How do you cover a patch of greasy side chains when charged ones lie all around it? That was the problem posed by a helical surface of YojE, from Bacillaceae, where leucines, valines and aromatic rings sat among lysines, arginine and aspartates.

The target sequence was: MEEKDYSFLLGEYRKIWNNRLLAISDERTSEDVLKEAVRRELLDENSHPRIRKDSYKKFNISVKRILEAGLDVRTKLALLVLHTNIMDEIKETLEN

The starting minibinder, 75 residues long, was: QNNDEEERAREANEIFQKWIRALTRAYKSGASAEEIEELVEEMKEEAEELDFEEFAEMFDEIFELIKELIEEEEQ

Predicted complex (target, then binder):
Amino acid sequence: MEEKDYSFLLGEYRKIWNNRLLAISDERTSEDVLKEAVRRELLDENSHPRIRKDSYKKFNISVKRILEAGLDVRTKLALLVLHTNIMDEIKETLEN
Amino acid sequence: QNNDEEERAREANEIFQKWIRALTRAYKSGASAEEIEELVEEMKEEAEELDFEEFAEMFDEIFELIKELIEEEEQ
């Protein structure tokens, strides 16, 4: 994934997921913010631990939301790839 | 049997992720629209066999995205 496109992707992602992500700072690039936002959504971290949805269900919901969005086709594909990459990272963490 | 349902959902999502990766790789490797369409049809057949009907609709939408990208490149 090209570094230059993460700032754009983050902006587009915010149109779909209207949550209050941490701002970009000297410590956090657009890539860091976007990846963290995706990981938190897939882990359902904004929900109380007792009511958290399974990450696989969250993945399916996220894919549907991306496909239904009024986004450019390249942007949709990039977000889909990002979601699969983050889900792989989550699965590796759960296995350990 | 919640365990069976959860395990089936986990299996379905893992297969779906693998399919999205395969489609993305094919596109980046220069596969033709026809080759990608064949992959999508195979994935839809597998989704129907596994009773994952909602994935078939998503594959149709993903194929339309890739087809639009290919058409843009042909200009």
């Amino acid at each position: 994934m090209e570094e230059k496109d993460y700032s754009f992707l983050l902006g587009e992602y915010r149109k779909i997921w209207n949550n209050r992500l941490l701002a970009i700072s000297d410590e956090r690039t657009s890539e860091d913010v976007l990846k963290e936002a995706v990981r938190r959504e897939l882990l359902d971290e904004n929900s109380h631990p007792r009511i958290r949805k399974d990450s696989y269900k969250k993945f399916n919901i996220s894919v549907k939301r991306i496909l239904e969005a009024g986004l450019d086709v390249r942007t949709k594909l990039a977000l889909l790839v990002l979601h699969t990459n983050i889900m792989d990272e989550i699965k590796e963490t759960l296995e350990n | 049997q919640n365990n069976d349902e959860e395990e089936r959902a986990r299996e379905a999502n893992e297969i779906f992720q693998k399919w999205i990766r395969a489609l993305t790789r094919a596109y980046k490797s220069g596969a033709s629209a026809e080759e990608i369409e064949e992959l999508v049809e195979e994935m839809k057949e597998e989704a129907e066999e596994l009773d994952f009907e909602e994935f078939a609709e998503m594959f149709d939408e993903i194929f339309e995205l890739i087809k639009e990208l290919i058409e843009e490149e042909e200009q």

Every structure and outcome here was computed, and nothing was measured in an experiment. The binder's first helix ran from the target's Y56 past F59 to L77, while its third helix lay against the target's L67 and V73. Each trial made substitutions in the best design so far, which I will call the template.

The first trial changed M to L at position 58, where the methionine lay against the target's V63, K64 and L67. This variant was predicted to bind about as tightly as the template, which stayed as it was. Leucine kept K64 and L67 but lost V63, and small shifts along the first helix may have balanced out.

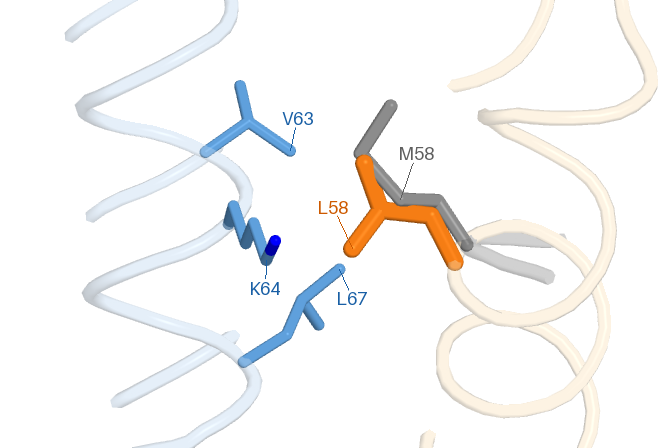
M to L at position 58, with the old side chain gray, the new one orange and the target's V63, K64 and L67 blue. Dashes in these pictures mark polar contacts in a single prediction; the text goes by what most predictions agree on, which may be fewer bonds.

Next came R to Y at position 10 with K to Y at position 28. The arginine had rested on the target's Y56, and the lysine had no steady partner. Predicted affinity increased, and both were kept. Y10 stayed on Y56, Y28 reached the target's L77, and the binder's E14 formed a salt bridge with the target's K91. Either ring could have helped by covering nonpolar surface.

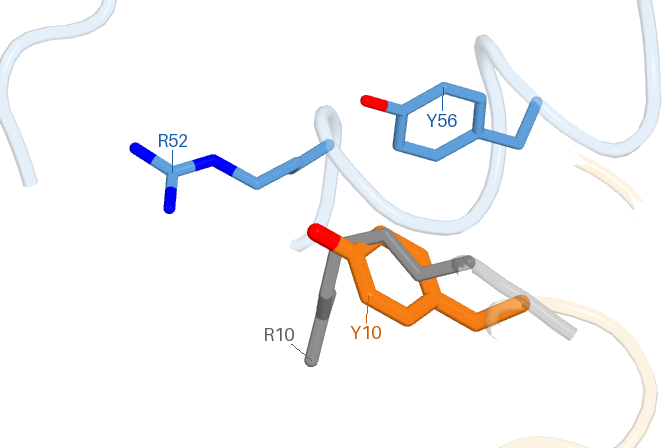
R to Y at position 10, beside the target's R52 and Y56.

The third trial changed L to I at position 65, which touched the target's V73, K76 and L77. Computed affinity rose, and this became the template. Isoleucine retained V73 and K76, while the binder's F16 gained the target's F59 and its E73 lost a salt bridge to the target's R74. The contacts did not clearly explain the gain.

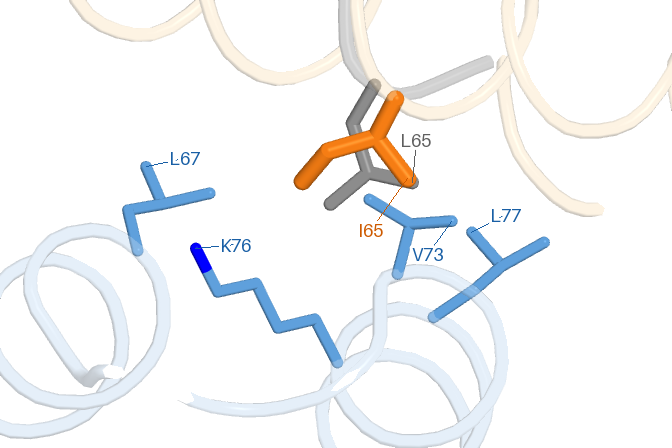
L to I at position 65, among the target's L67, V73, K76 and L77.

Consider now R to Y at position 21 with E to Y at position 61. The arginine had paired with the target's D88, close to the like charge of K91, and the glutamate had leaned on the target's L67. Predicted binding became far worse, and the pair was dropped. The binder could no longer be placed reliably, leaving no contacts to interpret and no way to divide the blame.

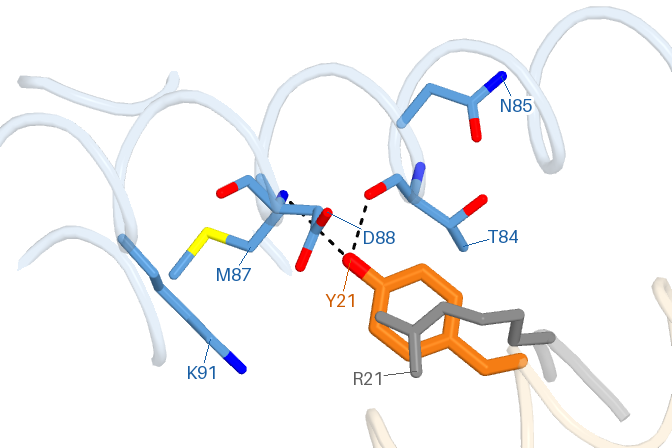
R to Y at position 21, with the target's T84, N85, M87, D88 and K91.

The fifth trial combined Y to T at position 27 and Y to Q at position 28. Both rings had lain on the target's L77. The variant was predicted to bind far less tightly and was set aside. Neither new residue held a steady contact, and the binder's I20 and T24 lost packing too. Removing both rings probably loosened this stretch of helix.

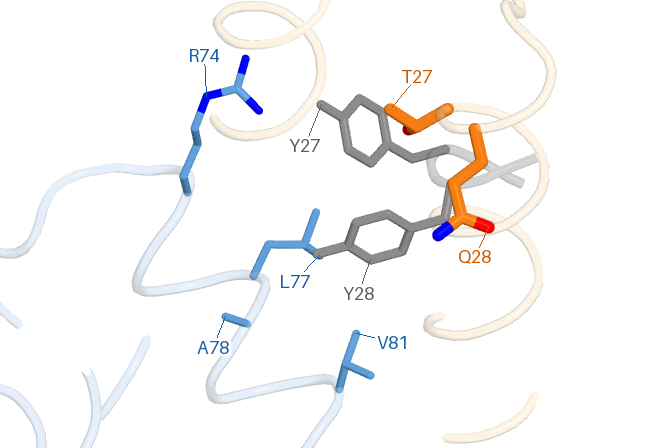
Y to T at position 27 and Y to Q at position 28, near the target's R74, L77, A78 and V81.

Then came F to H at position 16 with Y to W at position 27. The phenylalanine had touched the target's F59, N60 and V63, and the tyrosine its L77. Expected affinity decreased, so the template stood. Tryptophan still met L77, while histidine hydrogen-bonded to N60 but left F59 and V63. That polar bond may have been poor compensation for nonpolar packing, although the tryptophan could also have contributed.

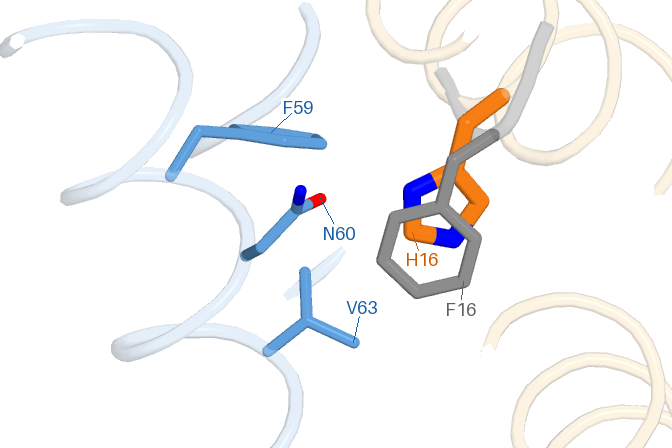
F to H at position 16, facing the target's F59, N60 and V63.

The seventh trial paired Y to R at position 27 with I to F at position 66. The tyrosine had covered the target's L77, which the isoleucine only grazed. Modelled affinity fell, and neither was kept. Now F66 lay on L77 and R27 hardly reached it, while the binder's F16 and I20 lost the target's V63. The first helix seemed to have shifted unfavorably.

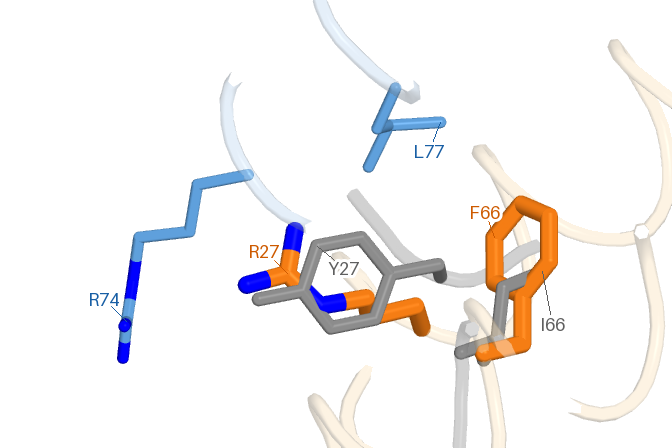
Y to R at position 27 and I to F at position 66, by the target's R74 and L77.

Take next Y to D at position 28, alone, replacing the other ring on the target's L77. It worsened predicted binding, and the tyrosine stayed. Aspartate found no lasting partner, and the binder's I62 lost the target's L80. Beyond the missing ring, a negative charge was probably ill suited to such nonpolar surroundings.

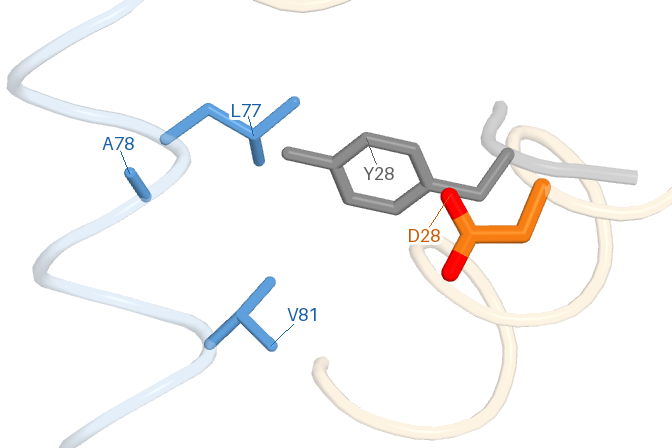
Y to D at position 28, alongside the target's L77, A78 and V81.

The ninth trial changed K to E at position 18, where the lysine had no regular contact with the target. This variant was predicted to bind more tightly and became the template. Glutamate only brushed the target's K91, and elsewhere the binder's E54 paired with the target's K64. Reversing the charge near K91 plausibly turned repulsion into attraction, which needs no close packing.

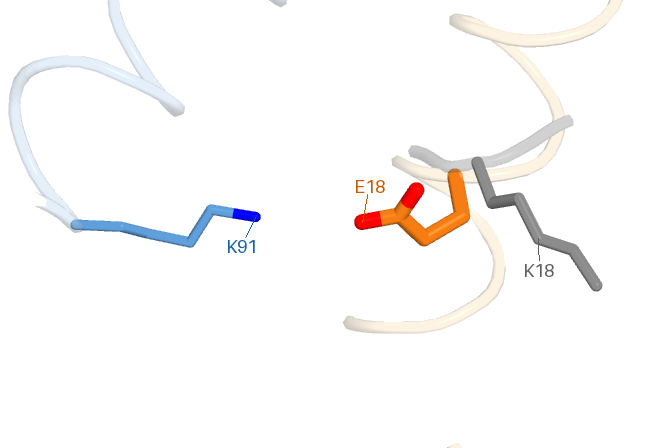
K to E at position 18, with the target's K91.

M to F at position 58 then came with I to M at position 65. The old residues had touched the target's K64 and L67, and its V73 and K76, respectively. Predicted affinity decreased, and both were discarded. M65 added the target's L77, but F58 lost L67 and the binder's E54 lost its salt bridge. A rigid ring may have fitted less well than flexible methionine, though neither substitution was tested alone.

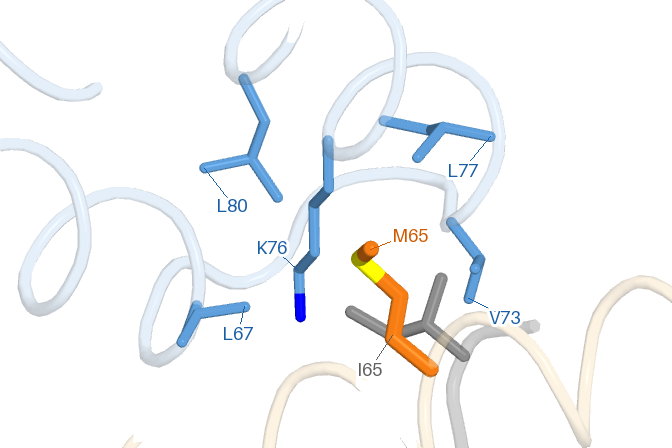
I to M at position 65, among the target's L67, V73, K76, L77 and L80.

The eleventh trial changed T to E at position 24, which sat on the target's V81. Computed affinity fell sharply, so threonine remained. Glutamate touched both V81 and the target's L77, but the binder's Y28 came off L77. The likely cost was pressing a carboxylate, which prefers water, against hydrocarbon while displacing a neighbor.

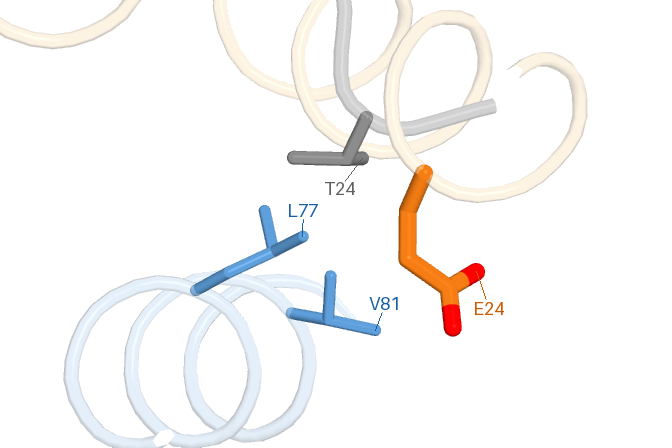
T to E at position 24, against the target's L77 and V81.

Now consider E to W at position 72, where the glutamate formed a salt bridge with the target's R74. Predicted binding was left about the same, and the template was unchanged. Tryptophan lay against R74, so ring packing may have stood in for the charge pair, while salt bridges elsewhere came and went.

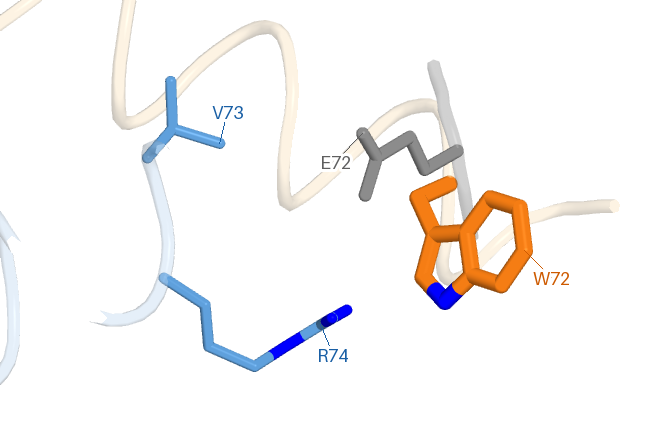
E to W at position 72, beside the target's V73 and R74.

The thirteenth trial changed Y to F at position 28, whose ring by then touched the target's L77 and V81. The variant was expected to bind about as tightly as the template and was not adopted. Phenylalanine preserved both contacts, suggesting that the hydroxyl contributed little.

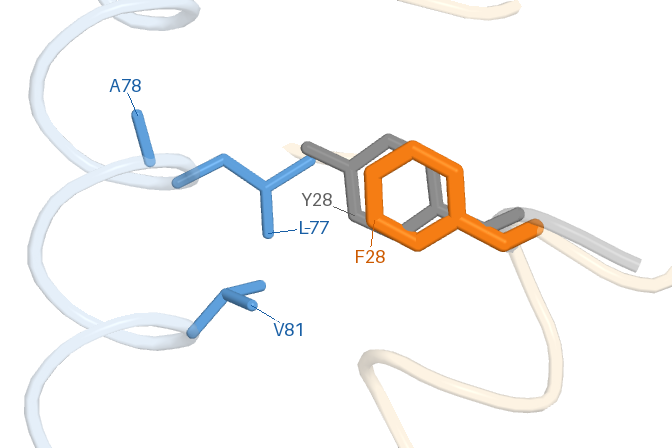
Y to F at position 28, near the target's L77, A78 and V81.

Next were Q to Y at position 17 and R to K at position 21. Glutamine had touched the target's Y56, F59 and M87, while arginine paired with its D88 near K91. Predicted affinity increased, and both were carried forward. Y17 kept the glutamine's partners, added the target's T84 and K91, and hydrogen-bonded to D88. K21 held the salt bridge, touched T84 and no longer crowded K91. Broader packing and reduced repulsion could each have helped.

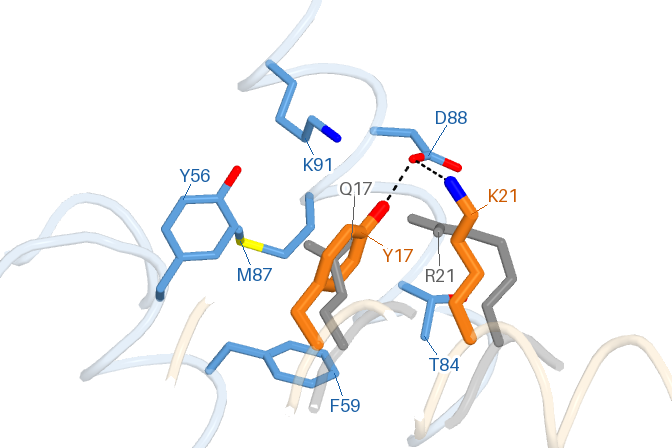
Q to Y at position 17 and R to K at position 21, with the target's Y56, F59, T84, M87, D88 and K91.

The fifteenth trial combined E to F at position 14, which touched the target's Y56, with Y to S at position 28, which touched its L77 and V81. Modelled affinity stayed about where it was, as did the template. F14 lay on Y56, while serine had no steady contact. Perhaps a gain at one end offset a loss at the other, or perhaps the ring at 28 was dispensable here.

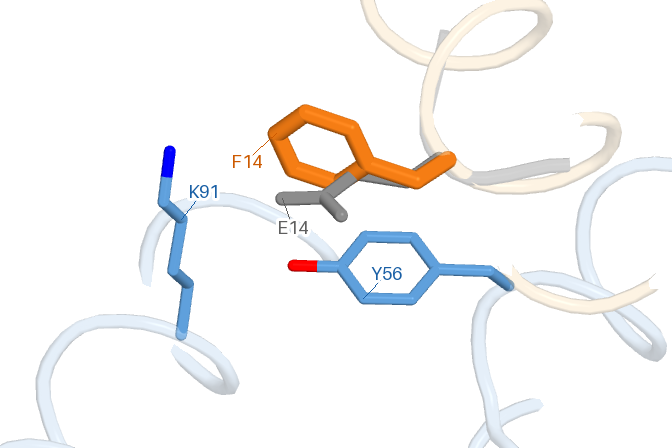
E to F at position 14, by the target's Y56 and K91.

Take now Y to D at position 17 with E to W at position 68. The tyrosine had spanned the target's Y56, F59, T84, M87, D88 and K91, and the glutamate had touched its V73. The pair worsened predicted binding and was rejected. W68 remained on V73. D17 formed a salt bridge with K91 but lost T84 and the hydrogen bond to D88. An acid near D88 may have been unfavorable, though the tryptophan's share was unknown.

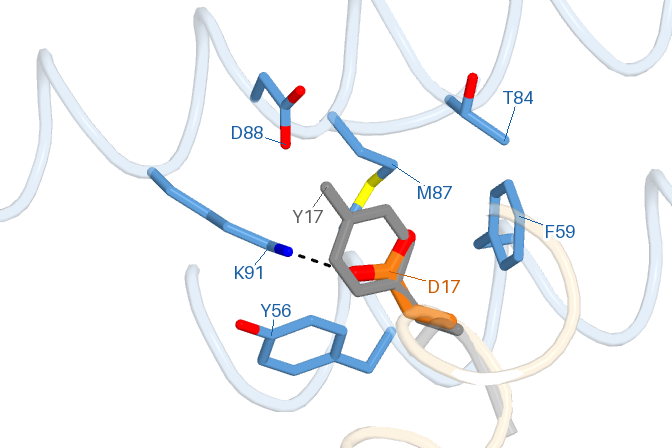
Y to D at position 17, among the target's Y56, F59, T84, M87, D88 and K91.

The seventeenth trial changed E to M at position 14 and E to S at position 61. These glutamates had rested on the target's Y56 and L67, respectively. The variant was predicted to bind more tightly, and both substitutions were kept. Each new residue retained the same partner, though the binder's N13 lost a hydrogen bond to the target's N60. Taking charge away from nonpolar contacts may have helped at either position.

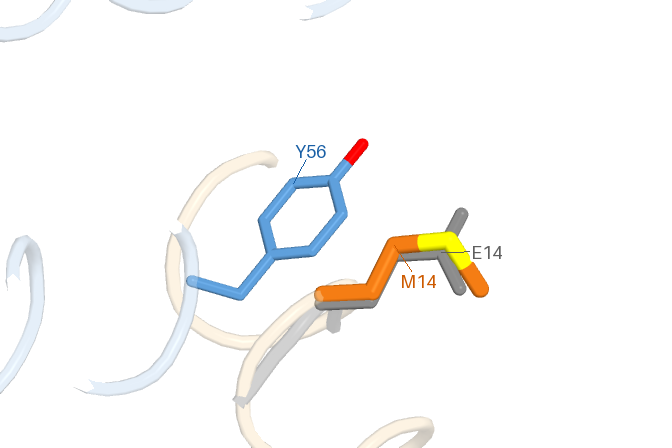
E to M at position 14, against the target's Y56.

That design was the best overall, predicted to bind far better than the start. It carried the new residues Y10, M14, Y17, E18, K21, Y28, S61 and I65.

Its sequence was: QNNDEEERAYEANMIFYEWIKALTRAYYSGASAEEIEELVEEMKEEAEELDFEEFAEMFDSIFEIIKELIEEEEQ

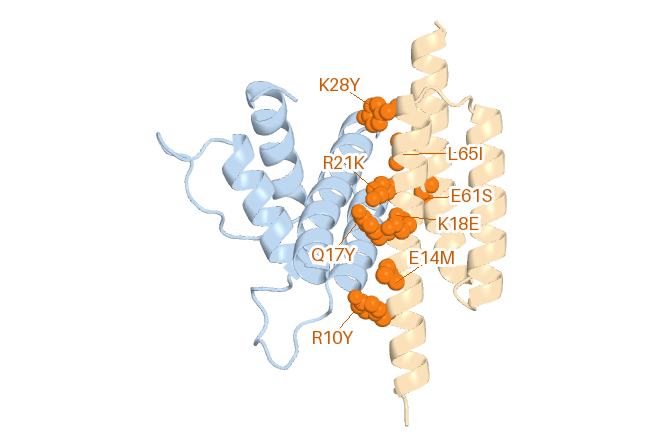
The final complex, with the target pale blue, the binder pale orange and side chains that differ from the start as orange spheres.

So what did this target want? On the binder's first helix, the predictions favored aromatic or nonpolar residues at 10 and 14 against the target's Y56, with F16, Y17 and I20 around its F59. They favored complementary charges nearby, E18 for the target's K91 and K21 for its D88. Over the target's L77 and V81, they favored uncharged T24 and Y27, with either tyrosine or phenylalanine serving at 28. On the third helix, M58, S61 and I62 covered the target's L67, and I65 and L69 its V73. Several of these preferences rested on paired substitutions, and I20, I62 and L69 were never varied.

The clearest things to avoid were acids at 24 or 28. Designs also fared worse in prediction when they lost the rings at 27 and 28 together, or when their substitutions included trading packing at 16 or 17 for a new polar contact.